Nanobody substitutions against a cyanobacterial DUF2185 protein

The surface covered by this nanobody is a patch of beta strands edged by loops and short helical stretches, with a mix of hydrophobic, aromatic and charged side chains. It belongs to a DUF2185 domain-containing protein from Cyanophyceae, and the sequence used here may be just one domain of that protein.

Target sequence: MSDWLFDDPPNVAVITTLQVIEGKPILYVSHDEEDGVWQFHTNETFRDSDAKVVSLRRIVELDPSVTQLANLPLGWIAVRSGLGEIWQTFKRSK

Starting nanobody: QVQLVESGGGMVQPGGSLRLSCAASGFTVGKYEMSWVRRAPGKGPEWVSTIIRNGGLTSYADSVKGRFTISRDNAKNTLYLQMNSLKPEDTALYYCATLRRTGRRARMHWGQGTQVTVSS

Modelled complex:
């Protein structure tokens, strides 16, 4: 059992999508400078109605590999080409 | 133009109750997932409760289960949070929130919040 790796507490509100909740892989992660909120997406387009607010703990339970990004700075994104692939990180362009 | 205005906060003693309201404009609350989120001093926003679109399923953070009830009134375009058995740790600024897509990401829309203070 690992310690909690994020600076954010497990109950912090984060954004995801219905597709992630339904089991599609998390392929796009952002740590947004605008509001400090994390987002976890499939990297596909989605509708407003597909967006979900959940706890960060729920995301970590769905896909523990996101803990590799616990130190992702504000304003940065991480992407990968598939589940099990290496995250590539970079500062988000405006 | 999405606008959300929270109200109903105040000071209460432990064990007390409050009912928060969130008046929405620019969208129909019944068609979107709606959430309550709270922010205590020095902390990030904590997820409290969600009601899925069309009034079906509700969910709650463990810390509020059995004490808080989320609901909505589509005729008034209003979201509610009934808070019972309030504890000092419930002290926070409470926001109602909905999400809108911005490019390939989403952004939370919330109002100014309504302060709940639980203190003896």
């Amino acid at each position: 059992m690992s310690d909690w790796l994020f600076d954010d507490p497990p109950n912090v509100a984060v954004i995801t999508t219905l597709q992630v909740i339904e089991g599609k892989p998390i392929l796009y992660v952002s740590h947004d400078e605008e509001d400090g909120v994390w987002q976890f997406h499939t990297n596909e387009t989605f509708r407003d109605s597909d967006a979900k607010v959940v706890s960060l703990r729920r995301i970590v339970e769905l896909d523990p590999s996101v803990t590799q990004l616990a130190n992702l700075p504000l304003g940065w994104i991480a992407v990968r080409s598939g589940l099990g692939e290496i995250w590539q990180t970079f500062k988000r362009s405006k | 133009q999405v606008q959300l205005v929270e109200s109903g906060g105040g000071m209460v003693q432990p064990g007390g109750s409050l009912r928060l309201s969130c008046a929405a404009s620019g969208f129909t609350v019944g068609k979107y997932e709606m959430s309550w989120v709270r922010r205590a001093p020095g902390k990030g926003p904590e997820w409290v409760s969600t009601i899925i679109r069309n009034g079906g399923l509700t969910s709650y953070a463990d810390s509020v289960k059995g004490r808080f009830t989320i609901s909505r009134d589509n005729a008034k375009n209003t979201l509610y949070l009934q808070m019972n058995s309030l504890k000092p740790e419930d002290t926070a600024l409470y926001y109602c929130a909905t999400l809108r897509r911005t490019g390939r990401r989403a952004r939370m829309h919330w109002g100014q919040g309504t302060q709940v203070t639980v203190s003896s």

All structures and binding changes here come from computation, and none has been checked by experiment. Residues are numbered sequentially along each chain, not by an antibody scheme.

At the start, the binder's framework lies against target N11 and A13, CDR1 reaches target K52, and CDR2 reaches target S49. CDR3 spreads over the strands and the loop carrying target F46. Each mutant is made from, and compared with, the best design so far, called the reference.

What does I52S in CDR2 do to the starting nanobody?

Result: Computed binding goes up, and this mutant becomes the reference. Neither isoleucine nor serine makes a lasting contact with the target, so direct contacts do not explain the gain. A smaller, more polar residue may suit the binder's own loop better.

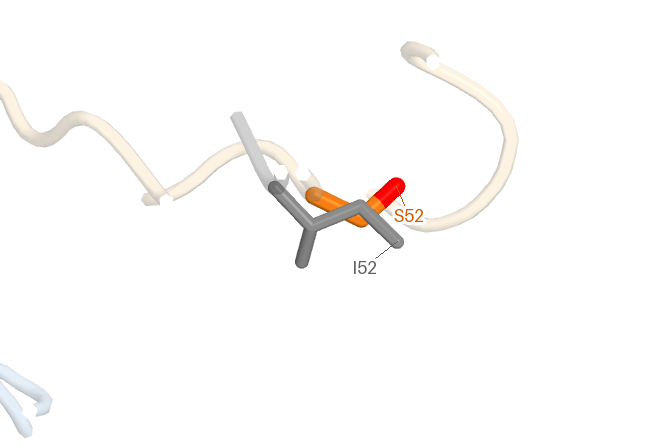
Binder substitution I52S, with the old side chain gray and the new one orange; target residues, blue in close-ups, are too distant to appear here. The close-ups each come from a single predicted structure, whose polar contacts are dashed; some don't hold up in repeat predictions, and the text doesn't count them.

How does R100M in CDR3 compare?

Result: The mutant scores below the reference and is set aside. The arginine forms a salt bridge with target D48, whereas uncharged methionine only grazes that residue. Binder R105 also stops packing against target Q39. Losing the charge pair is a plausible cause of the decline.

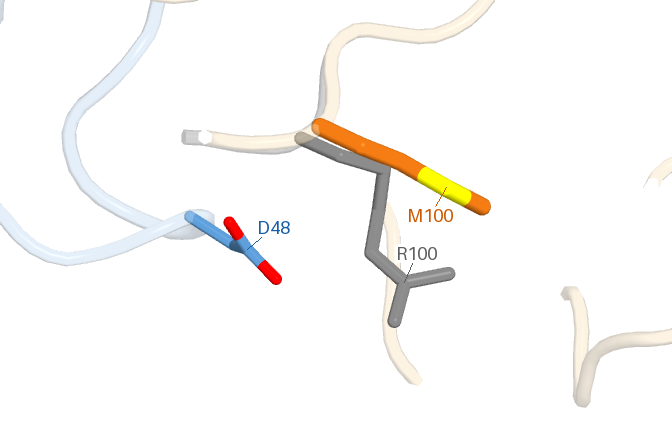
Binder substitution R100M beside target D48.

What happens with R100T/R104G/R107S, all in CDR3?

Result: The modelled interface deteriorates sharply, and the reference stays. Binder R100 gives up its salt bridge to target D48, although binder R101 forms one instead. Binder R104 lies against target Y28 and hydrogen bonds to the backbone of target T42, and glycine does neither. Binder position 107 is marginal with either side chain. Binder R105 also loses its packing against target Y28 and Q39, suggesting a wider disturbance of the loop that cannot be assigned to one substitution.

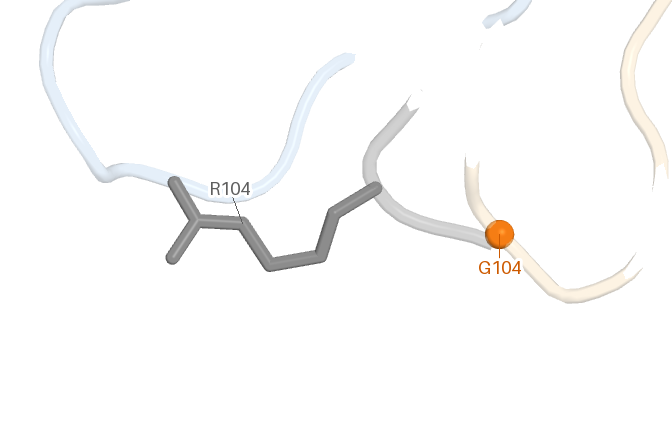
Binder substitution R104G, with the old binder laid onto the new pose and no target residue near enough to draw.

How does E33L/L57G/R100M, with one substitution in each CDR, fare?

Result: The modelled interface improves, and all three substitutions enter the reference. Binder L33 loses the glutamate's salt bridge to target K52 but still rests against that lysine and now also meets target L18. Leucine suits both L18 and the hydrocarbon part of a lysine side chain. Binder position 57 has no stable contact before or after, and M100 again gives up the salt bridge to target D48.

Elsewhere, binder Y32 gains a hydrogen bond to target D48. Target V53 loses contact with binder M108 but gains packing from binder S35 and a hydrogen bond to its backbone from binder W47. Since R100M alone is predicted to be deleterious, E33L is a likely contributor, though it is not tested separately.

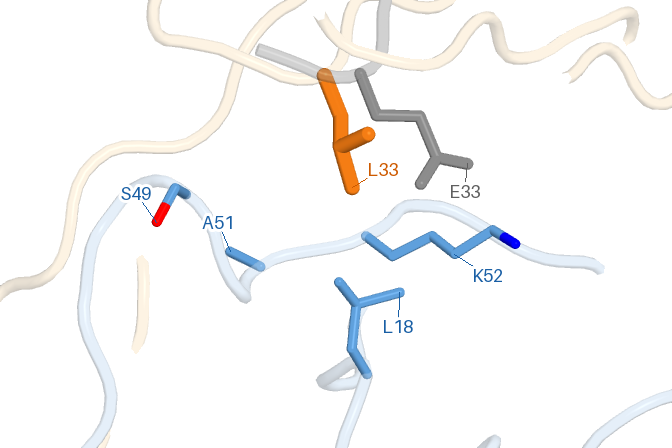
Binder substitution E33L with target L18, S49, A51 and K52.

What is the effect of Y32V/S35V/R101K, spanning CDR1 and CDR3?

Result: Computed binding goes down steeply, so none is kept. Valine at binder position 32 is short and has no hydroxyl, and the tyrosine's hydrogen bond and packing with target D48 disappear. Binder V35 still meets target V53, and binder K101 preserves the arginine's contacts with target F46 and D48. However, binder W47 loses its bond to the target V53 backbone, and binder T50 no longer packs against target K52. The cost may be spread over these losses.

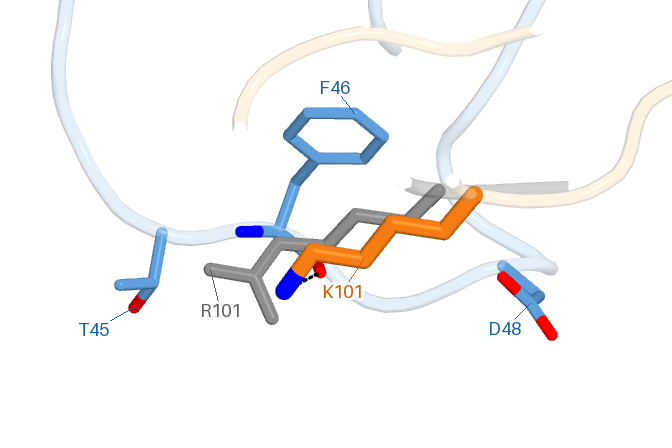
Binder substitution R101K with target T45, F46 and D48.

What follows from R104E in CDR3?

Result: This charge reversal is predicted to be strongly deleterious and is dropped. The arginine contacts target Y28 and the T42 backbone, but the mutant cannot be placed reliably on the target, so its contacts are unknown. Arginine can lie flat against an aromatic ring and donate hydrogen bonds to a backbone carbonyl, and glutamate is probably a poor replacement in both roles.

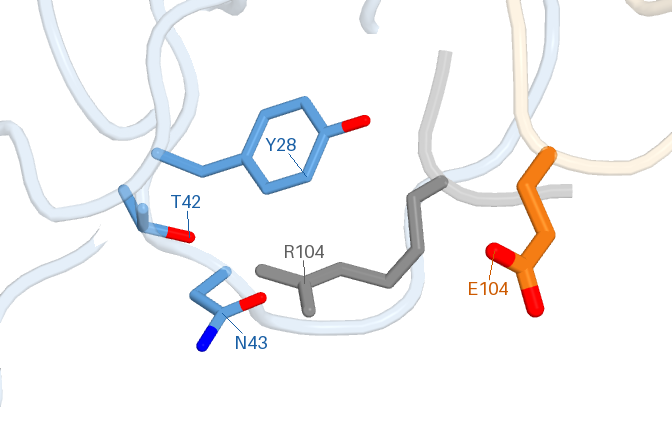
Binder substitution R104E with target Y28, T42 and N43.

Where does K31V in CDR1 rank?

Result: It scores below the reference, which keeps its lysine. Both side chains only brush target S49, and the contacts offer no explanation for the difference.

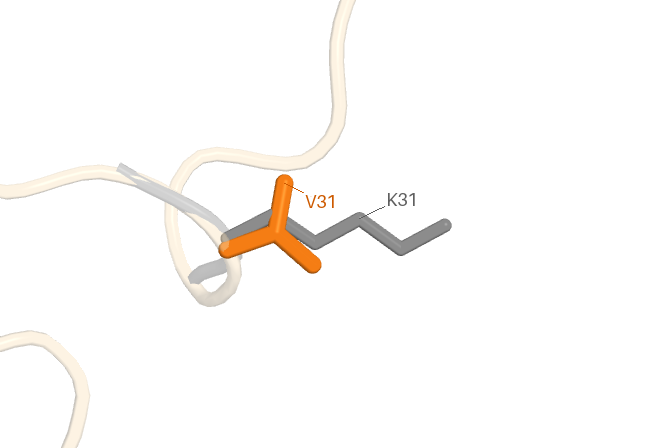
Binder substitution K31V, with no target residue close enough to draw.

What does R53Q/G103W/A106V do across CDR2 and CDR3?

Result: The mutant scores far below the reference and is not carried forward. Binder Q53 retains little of the arginine's contact with target S49, and W103 finds no steady partner where glycine skims target F46. Binder V106 keeps the alanine's backbone hydrogen bond to target Q39 and its packing against F46, and adds target I15.

New salt bridges join binder R101, R105 and R107 to target D48, E34 and D32, respectively. Meanwhile, binder Y32 and S35 lose their contacts with target D48 and V53. Extra bulk in CDR3 may shift the binder at the expense of CDR1, and added salt bridges evidently do not guarantee a better prediction.

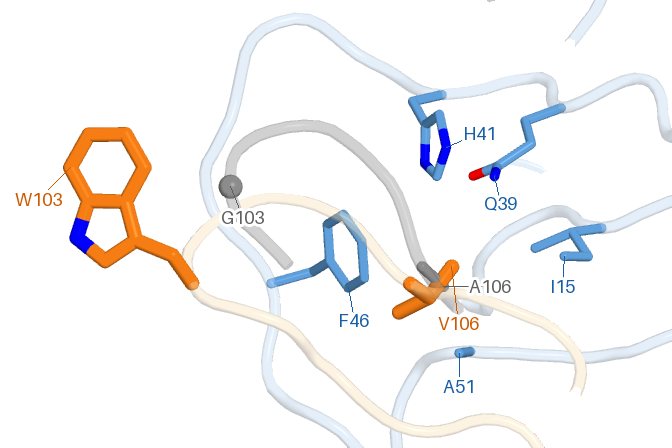
Binder substitutions A106V and G103W with target I15, Q39, H41, F46 and A51.

How does the interface respond to Y32F in CDR1?

Result: The substitution is predicted to be neutral, and the reference keeps tyrosine. Phenylalanine loses the hydrogen bond to target D48, but its ring still lies against that residue. The hydroxyl therefore seems to contribute little, perhaps because water can satisfy the aspartate about as well.

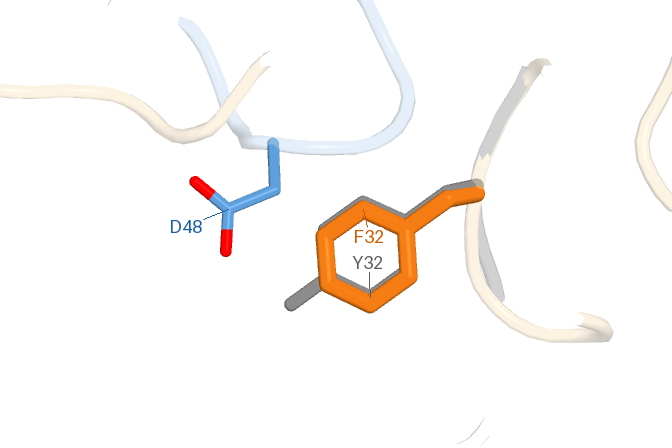
Binder substitution Y32F beside target D48.

What comes of L33Y/S35L/R105H in CDR1 and CDR3?

Result: Computed binding goes down by a large margin, leaving the reference in place. Binder Y33 keeps target K52 and bonds to the target V53 backbone, but loses target L18. Binder L35 still touches V53. Binder H105 retains packing with target Y28, Q39 and R92 and hydrogen bonds to the first two, yet the shorter, mostly neutral histidine lacks the salt bridge to target D32. Binder Y32, W47 and T50 also lose contacts, while A106 and R107 gain some. Either the missing charge pair or crowding in CDR1 could be responsible.

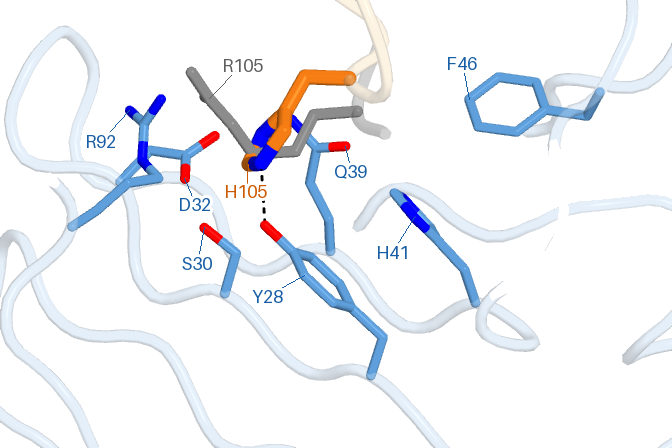
Binder substitution R105H with target Y28, S30, D32, Q39, H41, F46 and R92.

How does S52T/R53D/R104G, in CDR2 and CDR3, compare?

Result: It is predicted to be highly deleterious and is discarded. In the reference, binder S52 has no regular partner, R53 rests against target S49, and R104 engages target Y28 and T42. The mutant has no trustworthy placement from which to read new contacts. Removing two arginines and adding an aspartate may be unfavorable near a surface with several acidic residues.

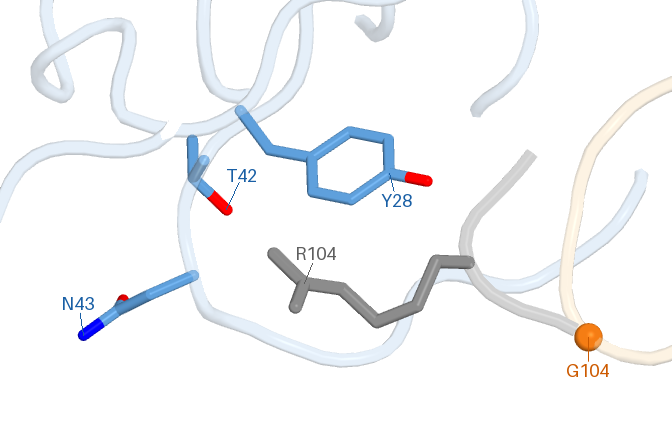
Binder substitution R104G, with the mutant laid onto the earlier design's pose beside target Y28, T42 and N43.

What happens with Y32R/R104G/M108Y in CDR1 and CDR3?

Result: The mutant scores far below the reference, which is unchanged. The substitutions replace binder Y32 at target D48, binder R104 at target Y28 and T42, and binder M108 at target I15. The predicted complex is too uncertain to show what the new residues do. Loss of R104 is a reasonable suspect given the earlier mutants, but the individual effects cannot be separated.

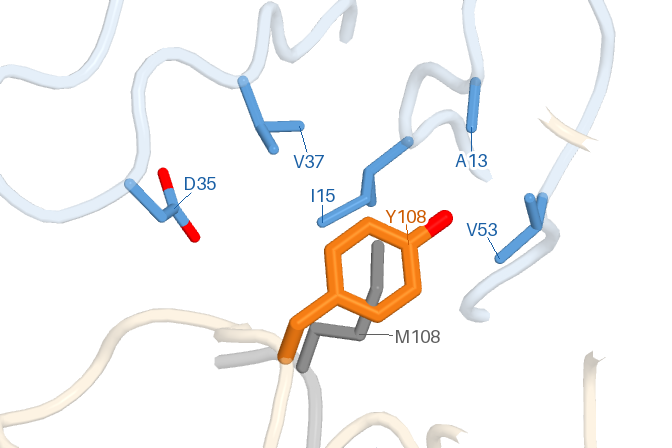
Binder substitution M108Y with target A13, I15, D35, V37 and V53.

What is the effect of T50I/R53S/R104V in CDR2 and CDR3?

Result: Computed binding falls heavily, and the mutant is set aside. Binder T50 lies against target K52 and hydrogen bonds to the target V53 backbone, and isoleucine has no hydroxyl to offer there. The binder arginines facing target S49 and Y28 are also gone. No dependable arrangement emerges, so the new contacts are unknown, but the outcome again fits a preference for arginine at binder position 104.

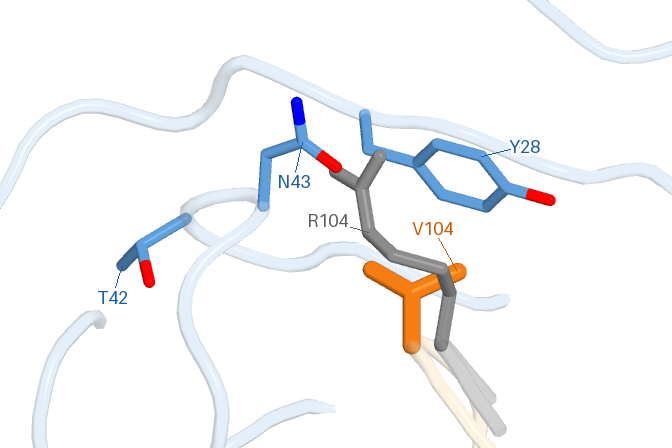
Binder substitution R104V with target Y28, T42 and N43.

How does V29F/Y32R/M100S, in CDR1 and CDR3, fare?

Result: The modelled interface improves greatly, making this mutant the reference. Binder R32 packs against target D48 as the tyrosine does, but replaces the hydrogen bond with a salt bridge. Binder position 29 makes no steady contact in either form, and S100, like methionine, only skims D48. Binder R53 trades packing against target S49 for a hydrogen bond to its backbone, and binder M108 regains target V53.

Giving D48 a positive partner is the most visible explanation, although the other two substitutions may help by shaping the loops. Y32R also appears in the low-ranking Y32R/R104G/M108Y, a reminder that a combination's outcome need not apply to each member.

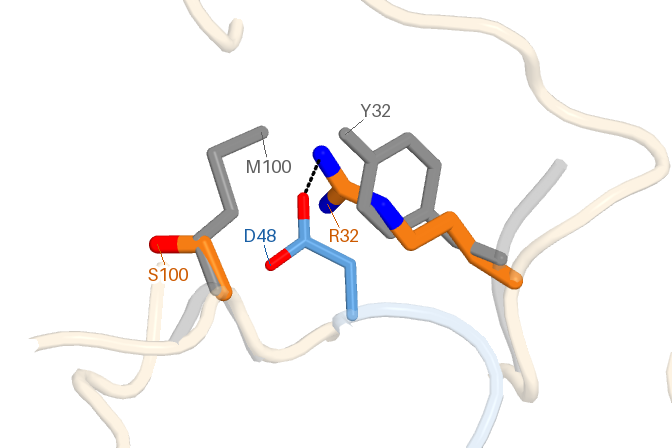
Binder substitutions Y32R and M100S beside target D48.

What does A106F in CDR3 do?

Result: The modelled interface deteriorates severely, and alanine stays. Phenylalanine keeps the backbone bond to target Q39 and the contact with F46, and also reaches target I15, H41 and A51. Yet binder R32 loses both its packing and its salt bridge with target D48, and binder L33 leaves target L18. The large ring may act as a wedge, adding local contact while displacing CDR1.

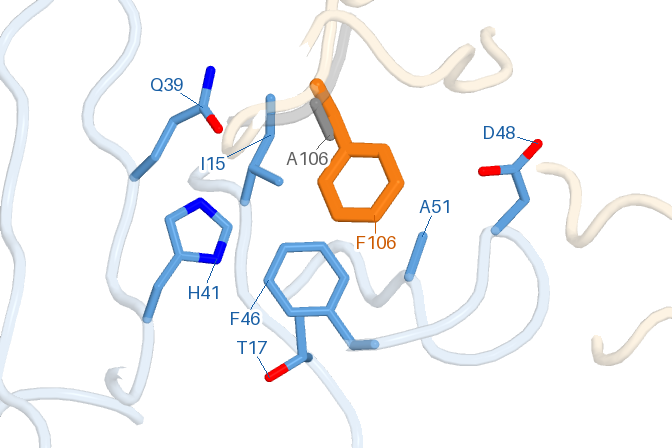
Binder substitution A106F with target I15, T17, Q39, H41, F46, D48 and A51.

Where does R53E in CDR2 rank?

Result: It scores below the reference and is not kept. The arginine hydrogen bonds to the backbone of target S49, while glutamate hardly reaches that residue. A negative charge may also be unwelcome near target D48 and D50.

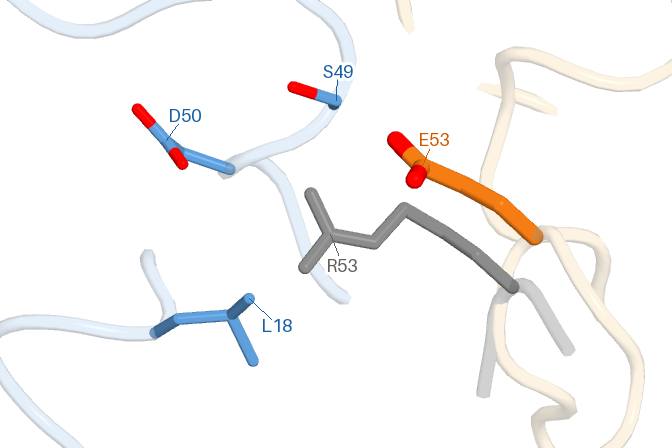
Binder substitution R53E with target L18, S49 and D50.

The best design of the series carries V29F/Y32R/E33L/I52S/L57G/R100S relative to the start. Its computed binding is far above that of the starting nanobody, and its interface is predicted with confidence.

Final nanobody: QVQLVESGGGMVQPGGSLRLSCAASGFTFGKRLMSWVRRAPGKGPEWVSTISRNGGGTSYADSVKGRFTISRDNAKNTLYLQMNSLKPEDTALYYCATLSRTGRRARMHWGQGTQVTVSS

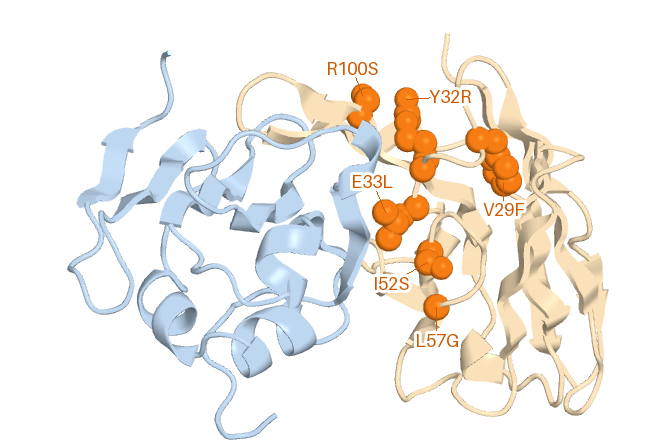
The whole final complex, with the target pale blue, the binder pale orange and side chains that differ from the start as orange spheres.

Against this target, the predictions favor a hydrophobic center bordered by positive side chains. Binder L33, W47, L99 and M108 together cover target A13, I15, L18, K52 and V53, while the framework hydrogen bonds to target N11 and A13. Around them, binder R32 pairs with target D48, R105 pairs with target D32, R101 holds target F46, R53 bonds to target S49, and R104 lies against target Y28. Single substitutions support R104, R53, K31 and a small residue at binder position 106. The cases for R32, L33 and R105 rest on combined substitutions.

The predictions disfavor replacing binder R104, placing an acid at binder position 53, putting a bulky ring at position 106, and taking away the side chain that partners target D48 without supplying another. They also warn against extra CDR3 contacts that come at the cost of those made by CDR1.